A binder at this site on a bacterial ABM domain-containing protein has to cover a chemically mixed helical surface. Glycines and alanines lie beside leucines and a proline, offering nonpolar contact, while charged side chains need water or an opposite charge. The starting point is a 73-residue minibinder. All structures and binding outcomes here are computed, not measured.

Target sequence: MVLEVGLIDVTAGSEDDFAAAYRTARELLTGTPGCRSVRMTRGVESPSRFVLLVEWDSVEAHEQNFRASERYGAWRGLIGPYFAQPPRVEHFTDLH

Starting binder: NEAWAGLSLEERREHLIRAIRDAIRLLYVAAKKTKSPLDVLGVARYLFRRVPRKTRYFLRGEPDPELVAELQQ

Modelled complex:
Amino acid sequence: MVLEVGLIDVTAGSEDDFAAAYRTARELLTGTPGCRSVRMTRGVESPSRFVLLVEWDSVEAHEQNFRASERYGAWRGLIGPYFAQPPRVEHFTDLH
Amino acid sequence: NEAWAGLSLEERREHLIRAIRDAIRLLYVAAKKTKSPLDVLGVARYLFRRVPRKTRYFLRGEPDPELVAELQQ
Repeated sequence: MVLEVGLIDVTAGSEDDFAAAYRTARELLTGTPGCRSVRMTRGVESPSRFVLLVEWDSVEAHEQNFRASERYGAWRGLIGPYFAQPPRVEHFTDLH
Repeated sequence: NEAWAGLSLEERREHLIRAIRDAIRLLYVAAKKTKSPLDVLGVARYLFRRVPRKTRYFLRGEPDPELVAELQQ
């Protein structure tokens, strides 16, 4: 299991529109094989900054089942209009 | 009736109307702001599967799971 952490800076003033678009797009992630959970969080100190947290079976599952699929195109089309800059995405494993 | 728990006919109708408006707006925004035809096609395909599902909840008188979850927040 790996945790995808996506830092998404949203264009100022479009945060509520972004949140609504995410709620519609969320099933693209939860419906992907190998996706275990999806959480979207909003910055308290920086309200235009969001952190997407997705648990995957593996990095391969994220890349092959989501990013390489038509699901990703739909995802980009739905929420991409609100990005102030390209999101930063990294994967993490638990520290014991 | 548990299929109707917490949702009136008017609430179901308003949810369906909102889902249709959201789909149209999201497709319009995608078409206007993205340069990739494949991304616009993907959005259209996704929304066309989603809207009929929500329409079926309204027509059958069943609570839409997403609306139920939203009302319980």

The binder meets the target mainly through its first two helices. Each design mutates the parent, meaning the best design so far.

## Design 1: positions 41 and 46

Probably, L to A at position 41 with Y to F at position 46 leaves the binder holding the target far less tightly. Both lie in helix 2. Binder L41 has no steady target contact, whereas Y46 lies against target T24, L28 and L78 and hydrogen-bonds to the T24 backbone. The variant has no reliable placement, and this pair alone cannot separate the lost hydroxyl from the shortened leucine.

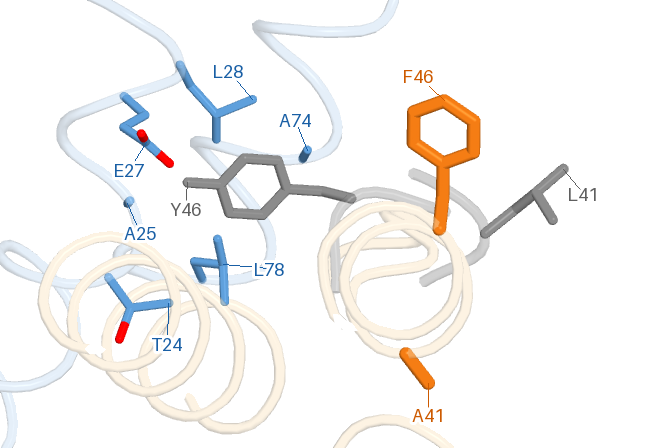
Y46F and L41A overlaid on the parent's pose near target T24, L28 and L78, with old side chains gray, new ones orange and target residues blue. Throughout, dashed lines are the polar contacts of just the one model drawn; the discussion ignores those that don't recur across predictions.

## Design 2: position 25

With R to Q at position 25, predicted binding is much weaker than the parent's. This helix 1 arginine forms a salt bridge with target D17. Glutamine is shorter and neutral, so losing that pairing may explain why no dependable complex emerges.

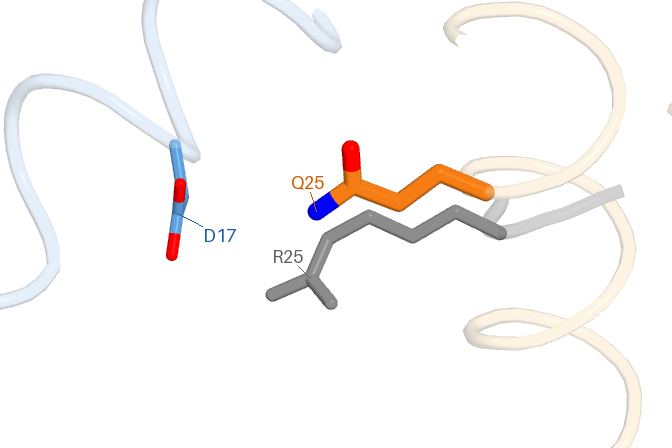
R25Q overlaid on the parent's pose beside target D17.

## Design 3: position 30

Swapping A to V at position 30 is expected to give a far weaker binder. The alanine, in helix 1, rests against target G77, and the valine variant finds no convincing fit. Glycine lets a helix approach closely, probably leaving little room for a branched side chain.

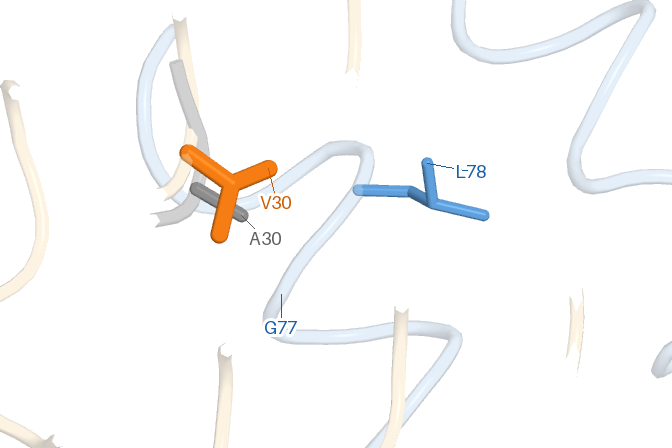
A30V beside target G77 and L78.

## Design 4: positions 30 and 66

A to L at position 30 with E to R at position 66, against the parent: much weaker in prediction. Binder E66, in helix 3, sits near the like-charged target E27, so arginine could in principle relieve repulsion. Yet the complex becomes uncertain. Leucine may crowd target G77, as valine seems to, but neither mutation is isolated.

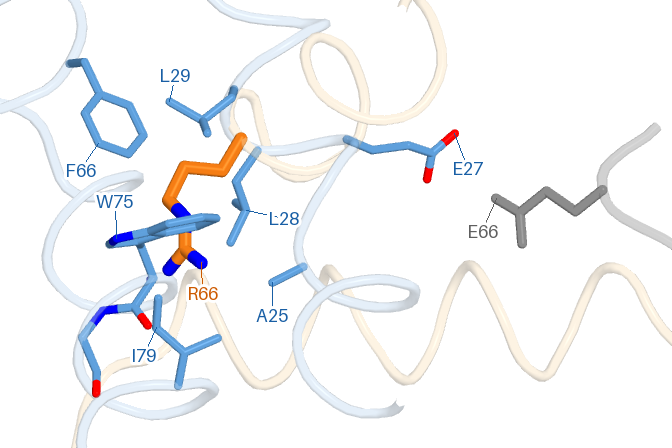
E66R overlaid on the parent's pose, with target residues including E27, L28 and R76.

## Design 5: positions 43 and 66

The variant with V to I at position 43 and E to L at position 66 is modelled as a severely compromised binder. Binder V43, in helix 2, nestles against target A74, G77 and L78. Isoleucine adds bulk there, while leucine removes the charge near target E27. Either could be why the binder no longer docks reliably.

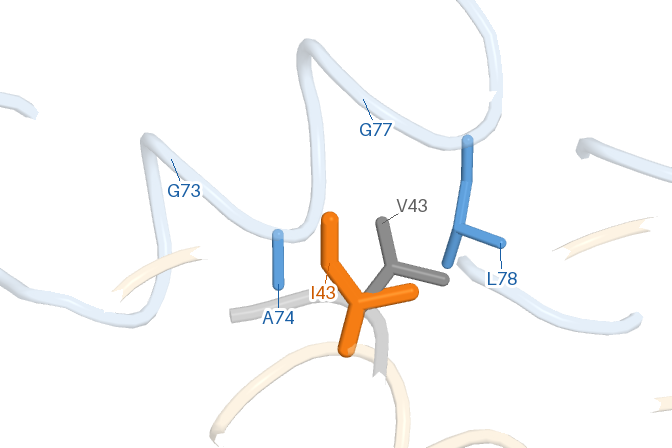
V43I beside target G73, A74, G77 and L78.

## Design 6: position 50

The binder with R to Q at position 50 is a weaker predicted hit than the parent. From helix 2, the arginine lies along target T24 and forms a salt bridge with E27; glutamine only grazes them. Binder D39 gains contact with target R76, apparently too little to replace the lost reach and charge.

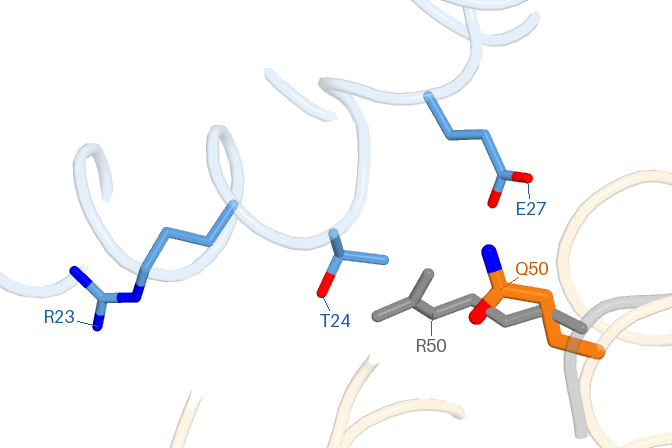
R50Q beside target R23, T24 and E27.

## Design 7: position 33

Probably, K to I at position 33 greatly loosens binding. This helix 1 lysine leans on target P81 and hydrogen-bonds to its backbone. Isoleucine is shorter, branched and unable to donate that bond, any of which may underlie the uncertain placement.

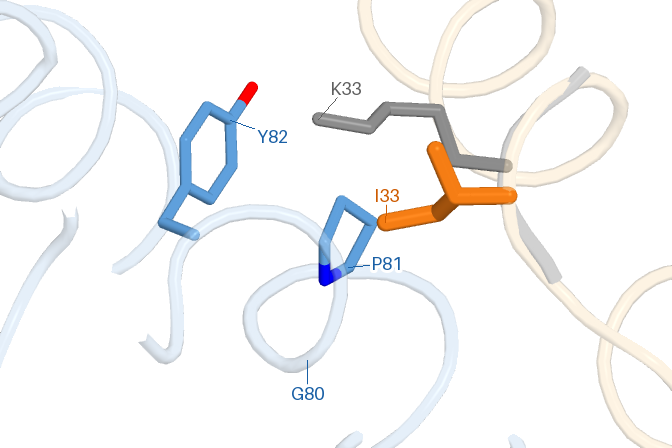
K33I overlaid on the parent's pose near target G80, P81 and Y82.

## Design 8: position 43

In the variant with V to L at position 43, computed binding is far weaker than in the parent. Valine's contacts with target A74, G77 and L78 give way to an unresolved interface. Together with the isoleucine design, this suggests that the shallow patch has little room for an extra carbon.

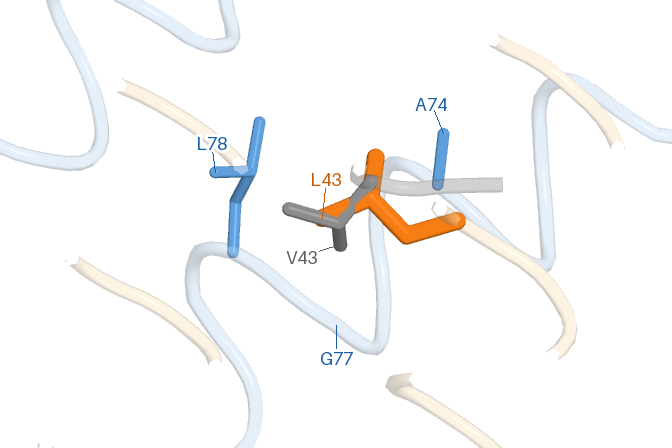
V43L beside target A74, G77 and L78.

## Design 9: positions 25 and 46

Swapping R to M at position 25 and Y to S at position 46 should, by prediction, leave a much weaker binder. Methionine cannot form a salt bridge with target D17, and serine is too small to cover target T24, L28 and L78. No trustworthy complex results, and both losses may contribute.

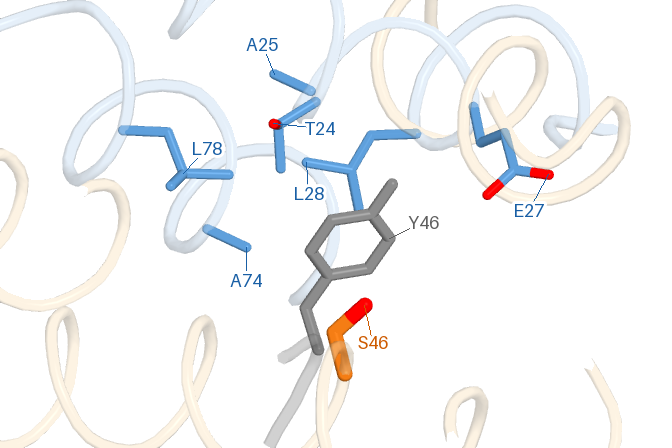
Y46S overlaid on the parent's pose near target T24, L28 and L78.

## Design 10: positions 46 and 50

Y to E at position 46 with R to Y at position 50, against the parent: far weaker as modelled. An acid replaces the ring facing the target's leucines, and a neutral ring replaces the arginine paired with target E27. Either mismatch could account for the lack of a settled binding mode.

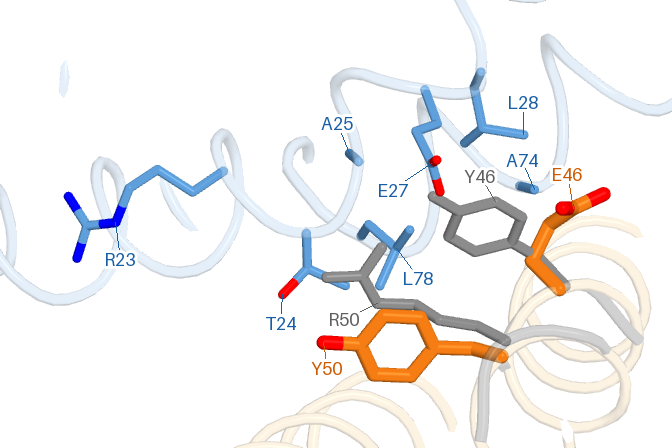
Y46E and R50Y overlaid on the parent's pose near target T24, E27, L28 and L78.

## Design 11: positions 34 and 46

The variant with T to S at position 34 and Y to F at position 46 behaves in prediction as an improved binder. Loop position 34 makes no steady target contact before or after. Phenylalanine gives up the hydrogen bond to target T24 but keeps contact with T24, L28 and L78 and adds E27. Binder D39 also gains contact with target R76.

The ring therefore seems to matter more than the hydroxyl, though neither mutation can take sole credit. Design 1 also carries F46, which casts suspicion on its alanine at position 41, perhaps through weaker support of the binder's fold. Both of design 11's mutations carry forward in the new parent.

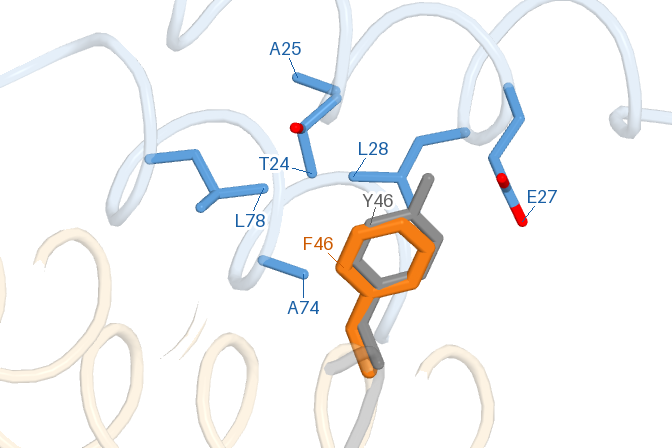
Y46F beside target T24, E27, L28 and L78.

## Design 12: positions 39 and 53

The binder with D to W at position 39 and R to D at position 53 is a far weaker predicted hit than the new parent. In helix 2, D39 touches target G73 and forms a salt bridge with R76, while binder R53 pairs with target E27. Tryptophan trades charge for bulk, and aspartate turns attraction into likely repulsion. The placement becomes unreliable, with the blame unassigned.

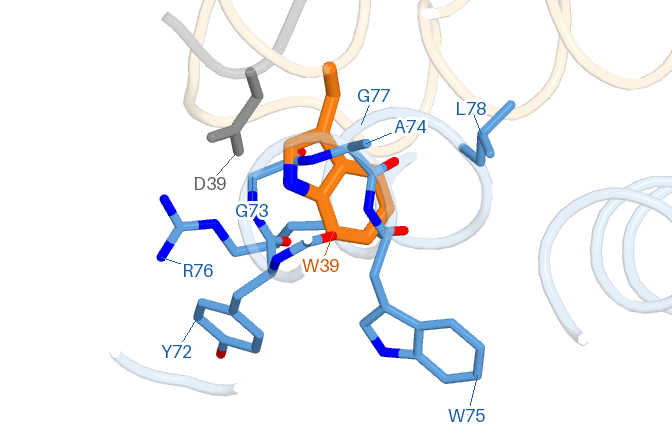
D39W overlaid on the parent's pose near target G73 and R76.

## Design 13: position 33

Probably, K to F at position 33 leaves the binder attached much less tightly. In this parent, the lysine still touches target P81 but lacks the earlier hydrogen bond. Phenylalanine, like isoleucine, yields no credible complex, suggesting that a slender, flexible, charged side chain suits this spot better than a bulky nonpolar one.

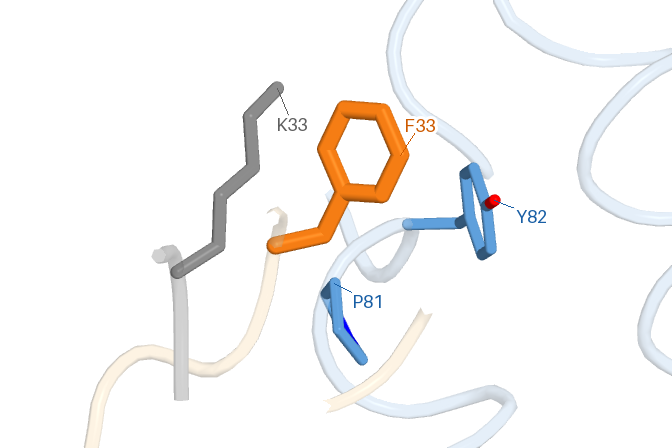
K33F beside target P81 and Y82.

## Design 14: position 47

With L to M at position 47, modelled binding is weaker than the parent's. This helix 2 leucine only brushes target T24, whereas methionine makes fuller contact. The added contact does not explain the decline.

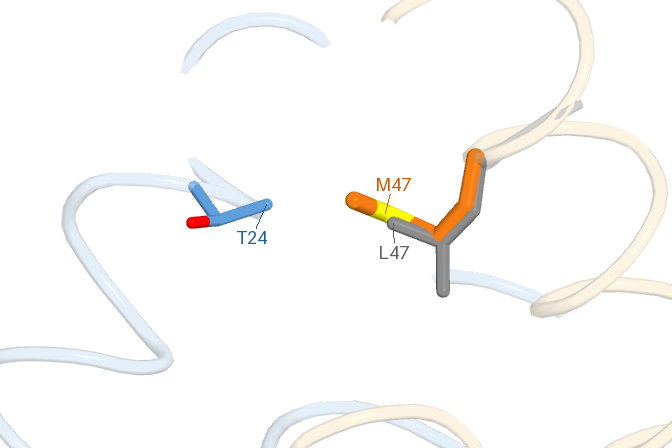
L47M beside target T24.

## Design 15: position 4

Swapping W to P at position 4 is predicted to give a stronger binder. Neither residue steadily contacts the target from this N-terminal loop, so contacts do not explain the gain. Proline might restrict the loop's motion, but that is conjecture. The mutation carries forward in the new parent.

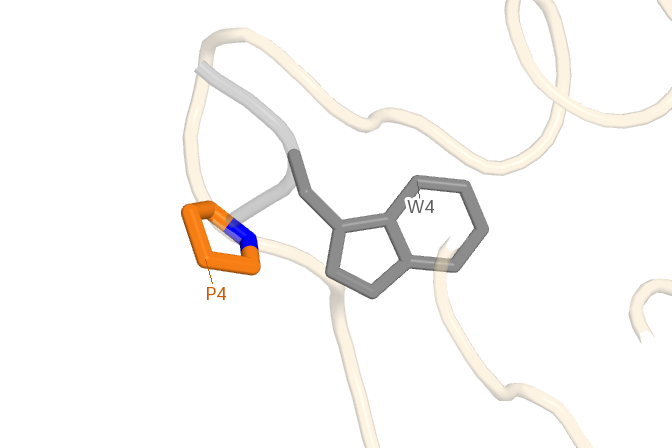
W4P with the old binder overlaid on the new pose, and no target residue close enough to draw.

## Design 16: position 46

F to E at position 46, against the parent: much weaker predicted binding. The ring's contacts with target T24, E27, L28 and L78 give way to an ill-defined complex. Glutamate, now tested alone, likely fails to cover the leucines and brings like charge toward E27.

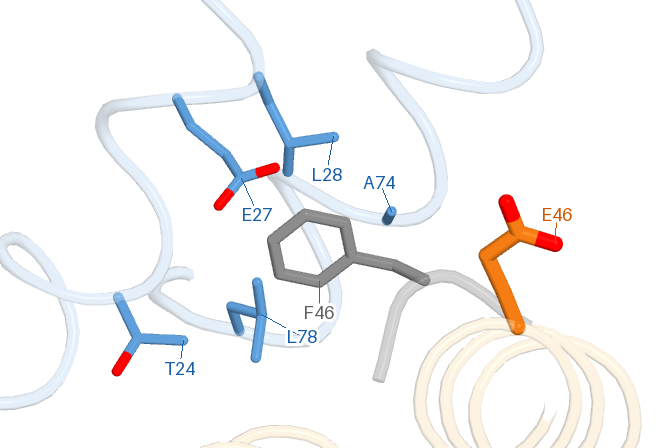
F46E overlaid on the parent's pose near target T24, E27, L28 and L78.

## The resulting binder

Design 15 is the best overall, combining W to P at position 4, T to S at position 34 and Y to F at position 46. Its predicted binding is far better than the starting binder's, and its interface is confidently modelled.

Final binder: NEAPAGLSLEERREHLIRAIRDAIRLLYVAAKKSKSPLDVLGVARFLFRRVPRKTRYFLRGEPDPELVAELQQ

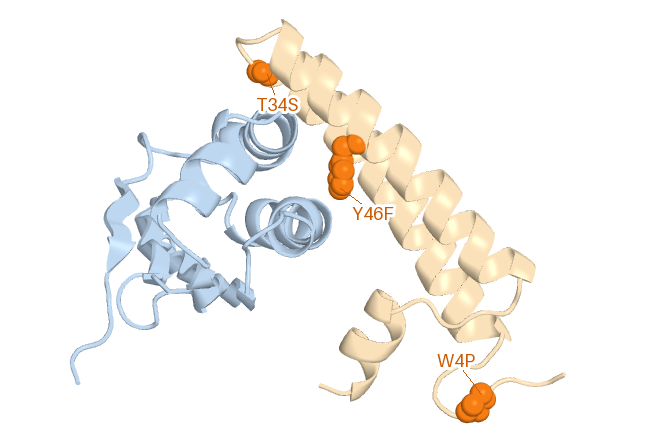
The final complex, with the target pale blue, the binder pale orange and side chains that differ from the start as orange spheres.

## What this target wants

The predictions favor a closely fitted nonpolar center: an aromatic ring at binder position 46 over target T24, L28 and L78, compact valine at 43 against target A74, G77 and L78, and small alanine at 30. Binder L26 and V29, never varied, add contact with the target's A21/T24/L78 patch and P81, respectively.

Around that center, they favor lysine at 33 beside target P81 and complementary charges: binder R50 and R53 with target E27, binder D39 with target R76, and the untested binder R45 with target E70. Of these salt bridges, only R50's is probed alone. Arginine at 25 also appears worth keeping, although its pairing with target D17 is not evident in the final complex.

The predictions disfavor extra bulk at 30 or 43, bulky nonpolar residues at 33, an acid at 46, methionine at 47 and loss of charge at 25 or 50. Binder E66 remains near the like-charged target E27, and whether changing it alone would help is unresolved.